# Side-chain preferences at the interface of a minibinder with a DUF3617 protein

## The starting design and its footprint

The starting design was a 72-residue minibinder with three helices, modelled against a DUF3617 family protein from Sphingomonadaceae.

Starting binder: SAEFDREAEALIRAFKRNQEDAVKAREVYLRMDRFFDAFDASGGNPLSDSPIIIFLPSIYINYMIFGGRSAQ

Target: MTPRSILLIATLTALAAPAFAGDSFMPGAWAHETVTVSAEVPGFPQWMIKLFSGNTKRKSCYTPADVASRPEALLTQDDAATCKLRRFSMVGGTLIYDTFCTNKRFPDGLLVASKGHYTATNYSLATLTTGTRNGEPVKIVTTGSGQRTGPCK

Modelled complex:
């Protein structure tokens, strides 16, 4: 006599509910701003920091395909440099974004280490960029933010 | 030199003026790239030679990392 009255119940718990409403950026049009806080180089005078610490701005379209396959693409540049993702994390409102970027101008590379906060529609980051060029240290501190502004055009 | 300083300032102003127009911002970025080629060929060092030229790498790096396009 072979009892076979067993029913599977494991399927529901196997998909530990990816309730990700807070774990991704919403697709749409985004406005971004980056502010240079400091640039530490030998002989760098304080008054130059104030003159050129202004913001830079850009706009992007973050697509549903980006959400599905390249969630970090909201934060990346595609064609100005070669950047390799080192770390990307969106957990519990904490955002981590680390890359290593090279181009012909910075062949030794730049470590771009970012940390901050997010919601589905905004982020803020503090970024430390470090490396060398021509044997001299590069150290740049920036803050960045982004805000979803609506659907893409 | 004063010529490089003037061009670096012009590039910074051009970028700030055009930064939200992705086509124009990229064109200014490519001008910055050529400026650095000319500066390197002259034997200059942007990290040590001129205060205004030092700021240009900051804008260039910020665009390199965070600029560009995801418009479809």
């Amino acid at each position: 006599m072979t009892p076979r009255s067993i029913l599977l119940i494991a399927t529901l718990t196997a998909l530990a509910a990816p309730a990700f409403a807070g774990d991704s950026f919403m697709p749409g049009a985004w406005a971004h701003e980056t502010v240079t806080v400091s640039a530490e180089v030998p002989g760098f005078p304080q008054w130059m920091i104030k003159l050129f610490s202004g913001n830079t701005k850009r706009k992007s379209c973050y697509t549903p395909a980006d959400v599905a396959s390249r969630p970090e693409a909201l934060l990346t540049q595609d064609d100005a440099a070669t950047c390799k993702l080192r770390r990307f994390s969106m957990v519990g409102g904490t955002l981590i974004y680390d890359t290593f970027c090279t181009n012909k101008r910075f062949p030794d590379g730049l470590l771009v280490a970012s940390k901050g906060h997010y919601t589905a529609t905004n982020y803020s980051l503090a970024t430390l960029t470090t490396g060398t060029r021509n044997g001299e240290p590069v150290k740049i501190v920036t803050t960045g933010s982004g805000q979803r502004t609506g659907p893409c055009k | 030199s004063a010529e490089f300083d003037r061009e670096a300032e012009a590039l910074i102003r051009a970028f700030k003026r055009n930064q939200e127009d992705a086509v124009k911002a990229r064109e200014v970025y490519l001008r910055m790239d050529r400026f650095f080629d000319a500066f390197d060929a002259s034997g200059g060092n942007p990290l040590s030679d001129s205060p205004i030229i030092i700021f240009l790498p900051s804008i260039y790096i910020n665009y390199m990392i965070f600029g560009g396009r995801s418009a479809q």

Helix 1 and the following loop lay along the target strand running from N55 to K59. Helix 2 presented three aspartates to the target's basic K104, R105 and R133. Helix 3 crossed a largely hydrophobic surface, from target F44 and M48 to V112 and T127.

All structures and binding changes were computed by a model that assessed predicted interfaces, and none was measured. Each candidate carried one binder substitution and was compared with the reference, the best design up to that point.

## The target's N55–K59 strand and F44–F52 patch

Applied to the starting design, F66→D was predicted to disfavor binding. At the end of helix 3, the phenylalanine had rested against target T127 while its backbone hydrogen-bonded to R58. The candidate could not be placed reliably on the target. Aspartate keeps the same backbone groups, so the likelier cause was the exchange of a large nonpolar ring for a small charged group.

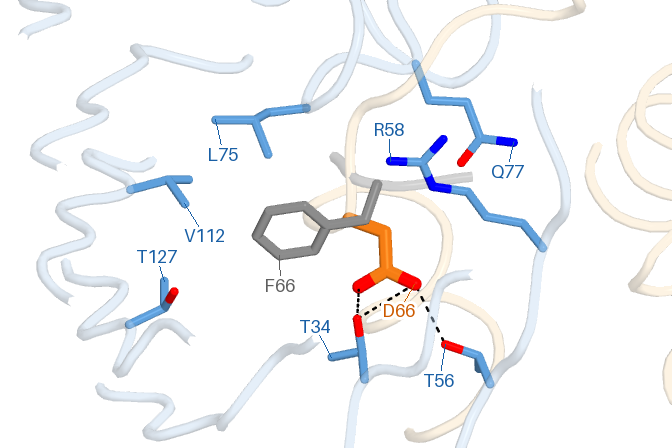
F66→D near target R58 and T127, with the old side chain in gray, the new one in orange and target residues in blue. These views use one predicted model apiece and draw its polar contacts as dashes; the text follows the consensus of the predictions, so the two can differ.

With Q19→L in place, the binder underperformed the reference in the model. From the loop after helix 1, glutamine had touched target T56 and K57 and hydrogen-bonded to the K57 backbone. Leucine's side chain cannot form that bond, which may explain the result, although no dependable structure emerged to confirm it.

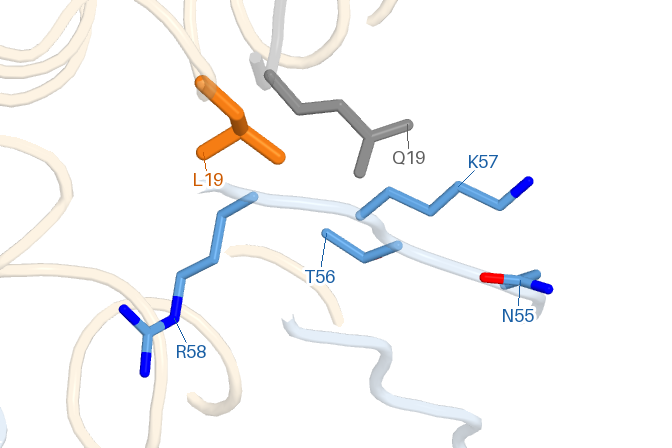
Q19→L beside target T56 and K57.

Once F55→A was made, the binder was expected to grip the target more tightly than the reference did. This helix 3 phenylalanine had contacted target M48, I49 and F52, whereas alanine reached only F52. Elsewhere, binder R26 gained a hydrogen bond to the backbone of target D79. Reduced packing does not itself explain an improvement, but the smaller residue may have let the helix settle more comfortably. The candidate became the reference.

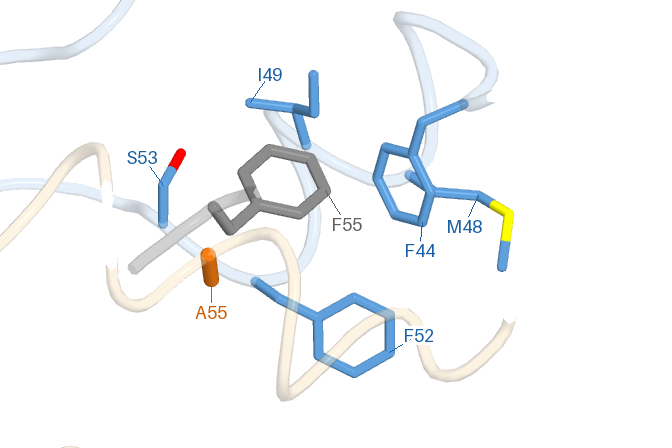
F55→A facing target M48, I49 and F52.

Introduced into this new reference, K16→A strongly disfavored predicted binding. The helix 1 lysine had hydrogen-bonded to the backbone of target S53 and N55. The candidate's position remained uncertain, but a methyl group has neither the reach nor the donor needed to engage exposed carbonyls, so an attachment to the strand was probably lost.

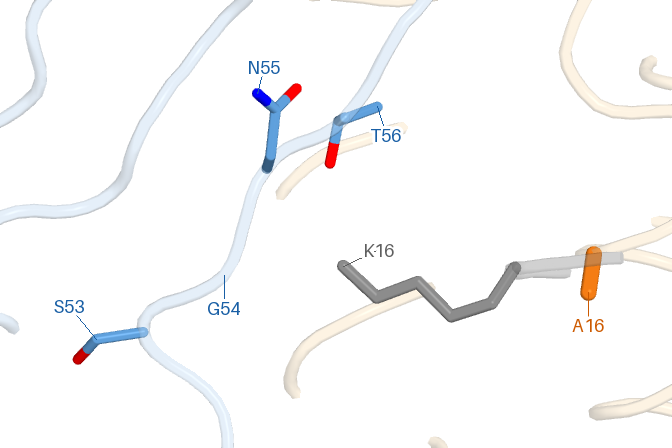
K16→A near target S53 and N55.

With I54→M, the modelled binder fell short of the reference. The helix 3 isoleucine had nestled among target V41, F44 and I49. Methionine is also hydrophobic, though longer and more flexible, and may have fitted the patch less well. Without a trustworthy pose, the cause stayed unresolved.

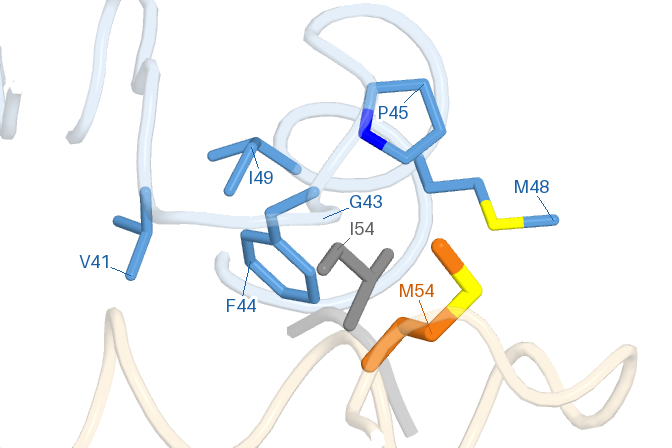
I54→M among target V41, F44 and I49.

## The target's charged loops and strand surface

After D33→L, the binder was predicted to hold the target far more loosely than the reference did. On helix 2, the aspartate had formed salt bridges with target K104 and R105, along with a backbone hydrogen bond to R105. No clear binding arrangement was found for leucine, which presumably offered nothing to balance these adjacent positive charges.

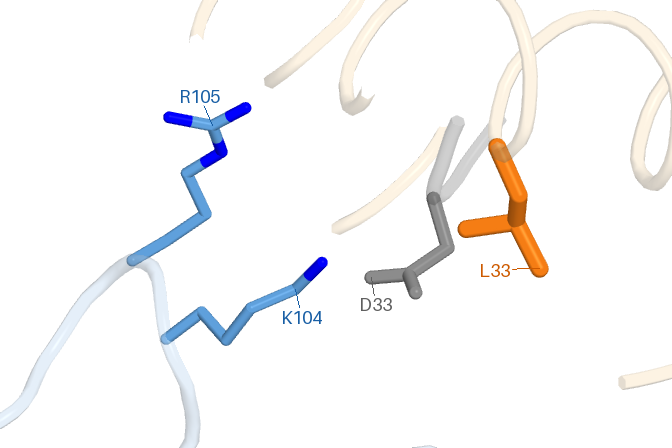
D33→L opposite target K104 and R105.

Applied to the reference, I65→E heavily disfavored computed binding. The isoleucine, late in helix 3, had lain against target V112 and T129. The model could not settle on a placement for the candidate. Burying a carboxylate there would likely mean stripping away its water without supplying a compensating charge.

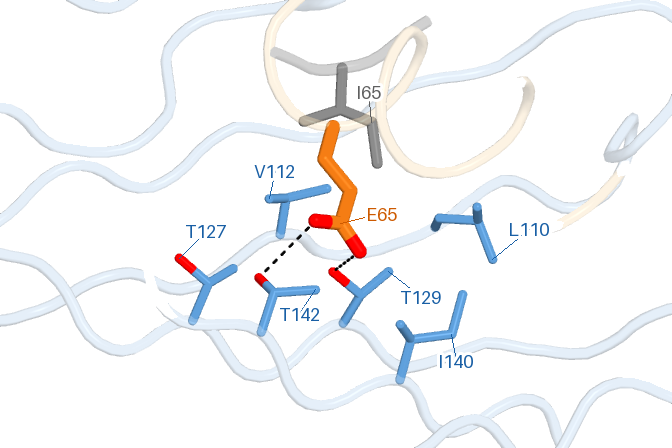
I65→E against target V112 and T129.

With S70→R in place, the binder roughly matched the reference in the predictions. In the C-terminal tail, serine had only grazed target D79, while arginine lay against D78 and formed a salt bridge with it. Binder F66 also gained contact with target T142, but binder R26 lost its hydrogen bond to target D79, and binder Y29 lost its hold on target A80. These changes may have cancelled out, and serine was retained.

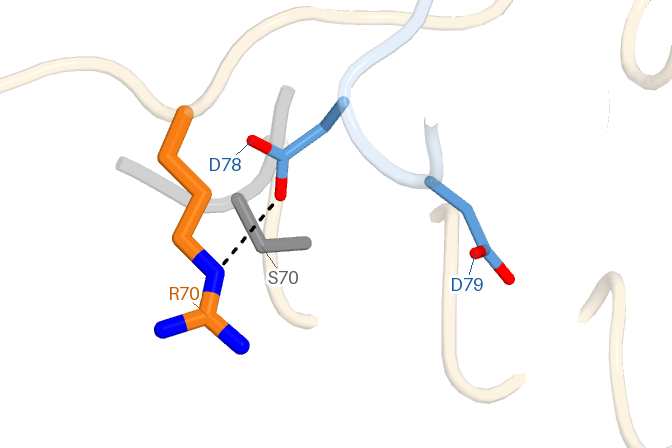
S70→R beside target D78 and D79.

## The body of helix 3

Once I54→V was made, the predicted grip was about as tight as that of the reference. Isoleucine had contacted target V41, F44 and I49, whereas valine met W47 and M48 in a shifted pose. Binder E20 gained a salt bridge to target K59, and binder N62 a hydrogen bond to the target G54 backbone. Meanwhile, binder Q19, I61 and M64 lost packing against target T56, F106 and A81, respectively. The rearrangement appeared to be an even trade, and it was not carried forward.

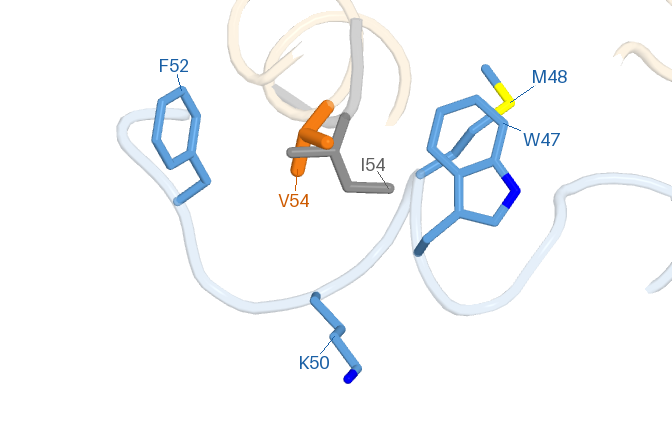
I54→V near target W47 and M48, with the old binder laid onto the new pose.

In the reference background, N62→Q was essentially binding-neutral in the model. Asparagine had touched target T34 and hydrogen-bonded to T36. The longer glutamine kept both contacts and added hydrogen bonds to T56 and the G54 backbone. However, binder R26, Y29 and G67 lost hydrogen bonds to target D79, A80 and Q77, suggesting that the local gain was paid for elsewhere. The reference stood.

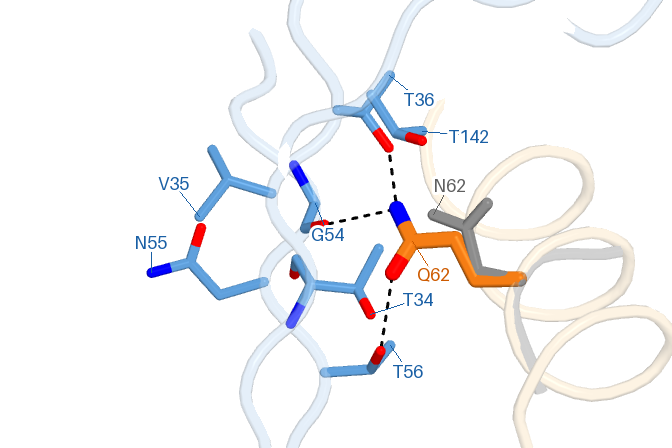
N62→Q among target T34, T36, G54 and T56.

With S58→L in place, the binder was predicted to outperform the reference. In the reference, serine had made only glancing contact with target A39, I49 and S53. Leucine reached the ring of F44, plausibly filling a nonpolar space that serine had left open. The gain came despite the loss of the hydrogen bond from binder R26 to target D79. This candidate, carrying A55 and L58, became the reference.

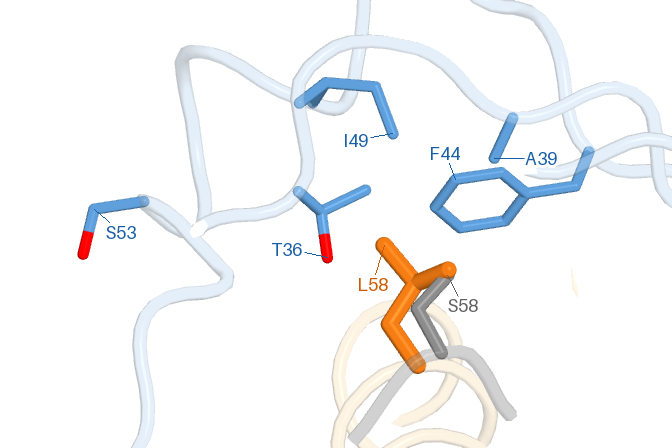
S58→L near target A39, F44 and I49.

## The interface margins

After D40→E, the binder was expected to hold the target about as firmly as the reference did. Both acids formed salt bridges from helix 2 to target R105 and R133, whose long, flexible side chains probably absorbed the extra methylene. Aspartate was kept.

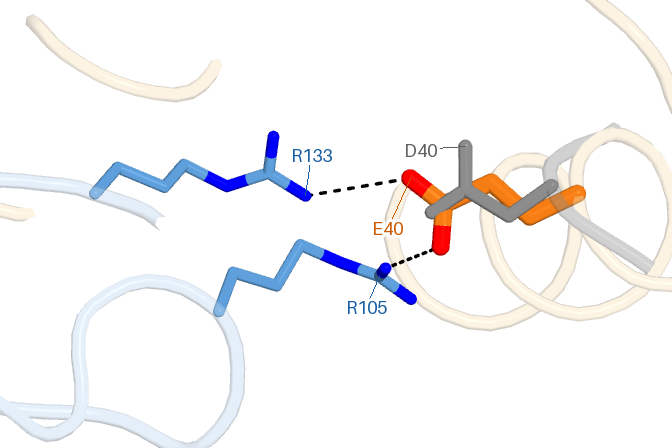
D40→E facing target R105 and R133.

Applied to the reference, G67→N was computed to disfavor binding sharply. Just beyond helix 3, glycine had hydrogen-bonded through its backbone to target Q77. Asparagine still bonded to Q77, so the contacts did not explain the size of the loss. The exit from the helix may depend on glycine's small size or backbone freedom.

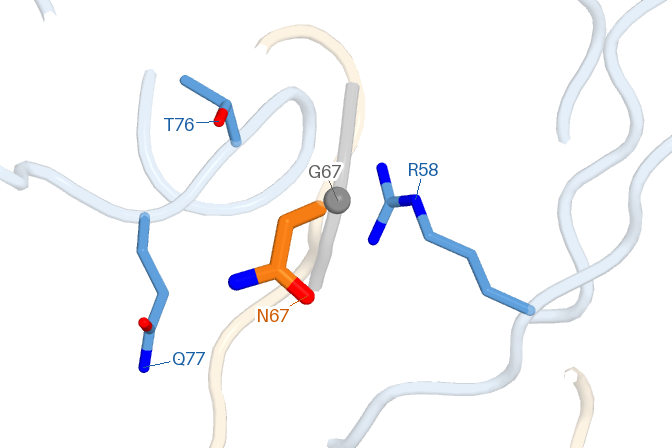
G67→N beside target Q77.

With I54→Q, the modelled binder performed on a par with the reference. Isoleucine, which in this background touched target F44 and M48, gave way to a glutamine touching only M48. Tolerance of a polar amide suggested a partly exposed site, though it did not clarify why methionine had fared worse in the earlier background. Isoleucine remained.

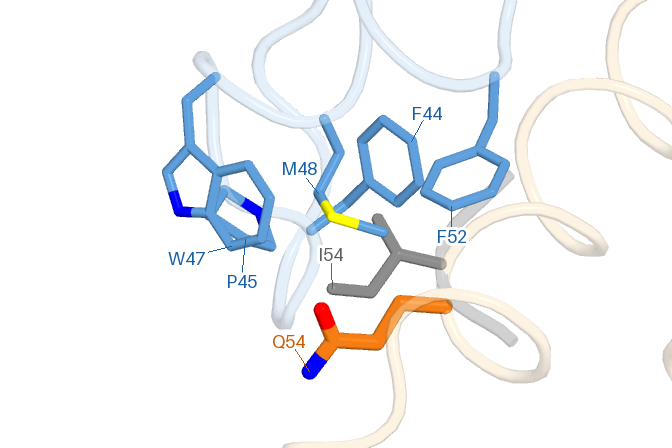
I54→Q near target F44 and M48.

Once Q19→W was made, the predicted grip was much looser than that of the reference. Tryptophan still touched target T56 but gave up glutamine's packing and backbone hydrogen bond at K57. Binder F15 also lost contact with target T56, and binder K16 its bond to the target N55 backbone. The bulky ring may have displaced its neighbors. Together with the leucine result, this pointed to a need for glutamine's hydrogen-bonding geometry.

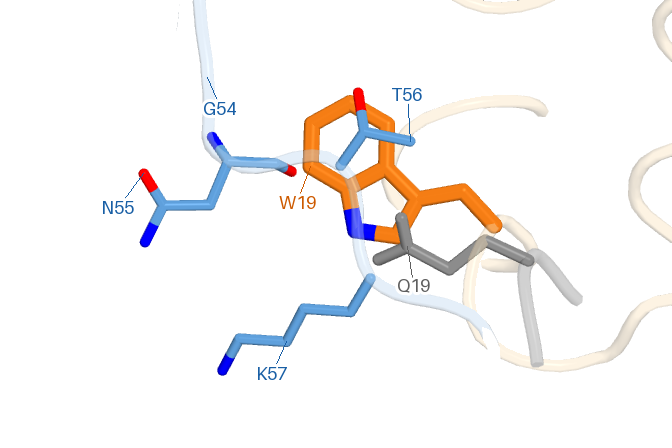
Q19→W along target N55, T56 and K57.

## The target surface around R105 and V112

Introduced into the reference, D33→V greatly disfavored predicted binding. It removed the carboxylate that had paired with target K104 and R105, and no convincing complex was obtained. Since valine and leucine differ in size and branching yet both fared very poorly, the missing charge was the simplest explanation.

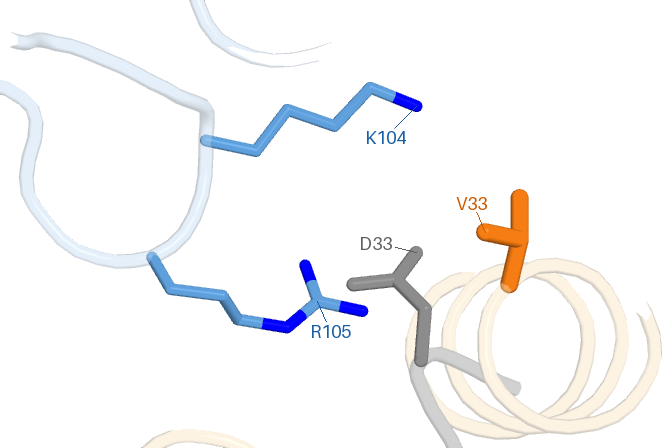
D33→V opposite target K104 and R105.

With I65→Y in place, the binder fell far below the reference in the model. Isoleucine had fitted against target V112 and T129, whereas the tyrosine candidate had no well-defined placement. Considered alongside glutamate, this suggested a confined nonpolar site that accepts neither a charge nor a large, polar-tipped ring.

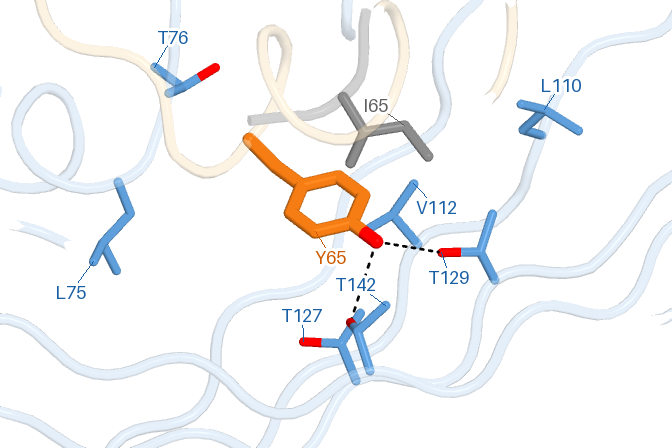
I65→Y near target V112, T127 and T129.

Once P57→F was made, the binder was predicted to grip the target more tightly than the reference did. The helix 3 proline had made no consistent target contact, while phenylalanine lay against F106 and R133. An aromatic face suits both another ring and arginine's flat guanidinium group, and removing proline may also have altered the helix. Binder P46 and L58 gained contacts with target R133 and I140, while binder I54 and M64 lost those with target M48 and T102. The substitution was kept.

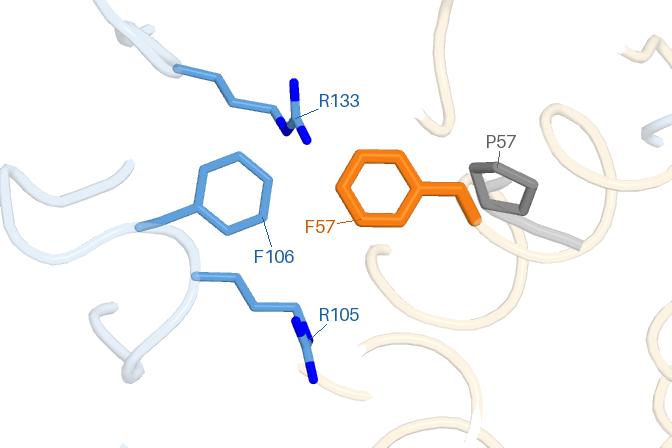
P57→F against target F106 and R133.

## The interface as a whole

The best design overall carried F55→A/P57→F/S58→L. Its predicted binding was far better than that of the starting design, and its interface was modelled with confidence.

Final binder: SAEFDREAEALIRAFKRNQEDAVKAREVYLRMDRFFDAFDASGGNPLSDSPIIIALFLIYINYMIFGGRSAQ

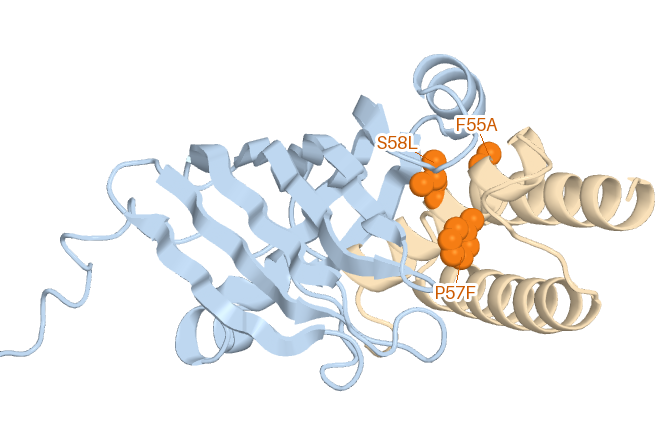
The final complex, with the target in pale blue, the binder in pale orange and the side chains of F55→A/P57→F/S58→L as orange spheres.

The predictions favored a hydrophobic helix 3 flanked by polar anchors. On the binder, they preferred a small side chain at 55 beside target F52, an aromatic one at 57 against target F106 and R133, and an aliphatic one at 58, which finally lay against target A39 and I140. They also favored keeping binder I65 and F66 over the target surface around V112. The anchors were binder K16 and Q19, hydrogen-bonded to the target strand's backbone, and an acid at binder position 33 facing target K104 and R105.

Binder positions 40, 62 and 70 tolerated the polar alternatives tried without a net predicted gain, and position 54 accepted valine or glutamine but not methionine. The predictions argued against nonpolar replacements at 16, 19 or 33, acids at 65 or 66, tyrosine at 65, and asparagine in place of G67.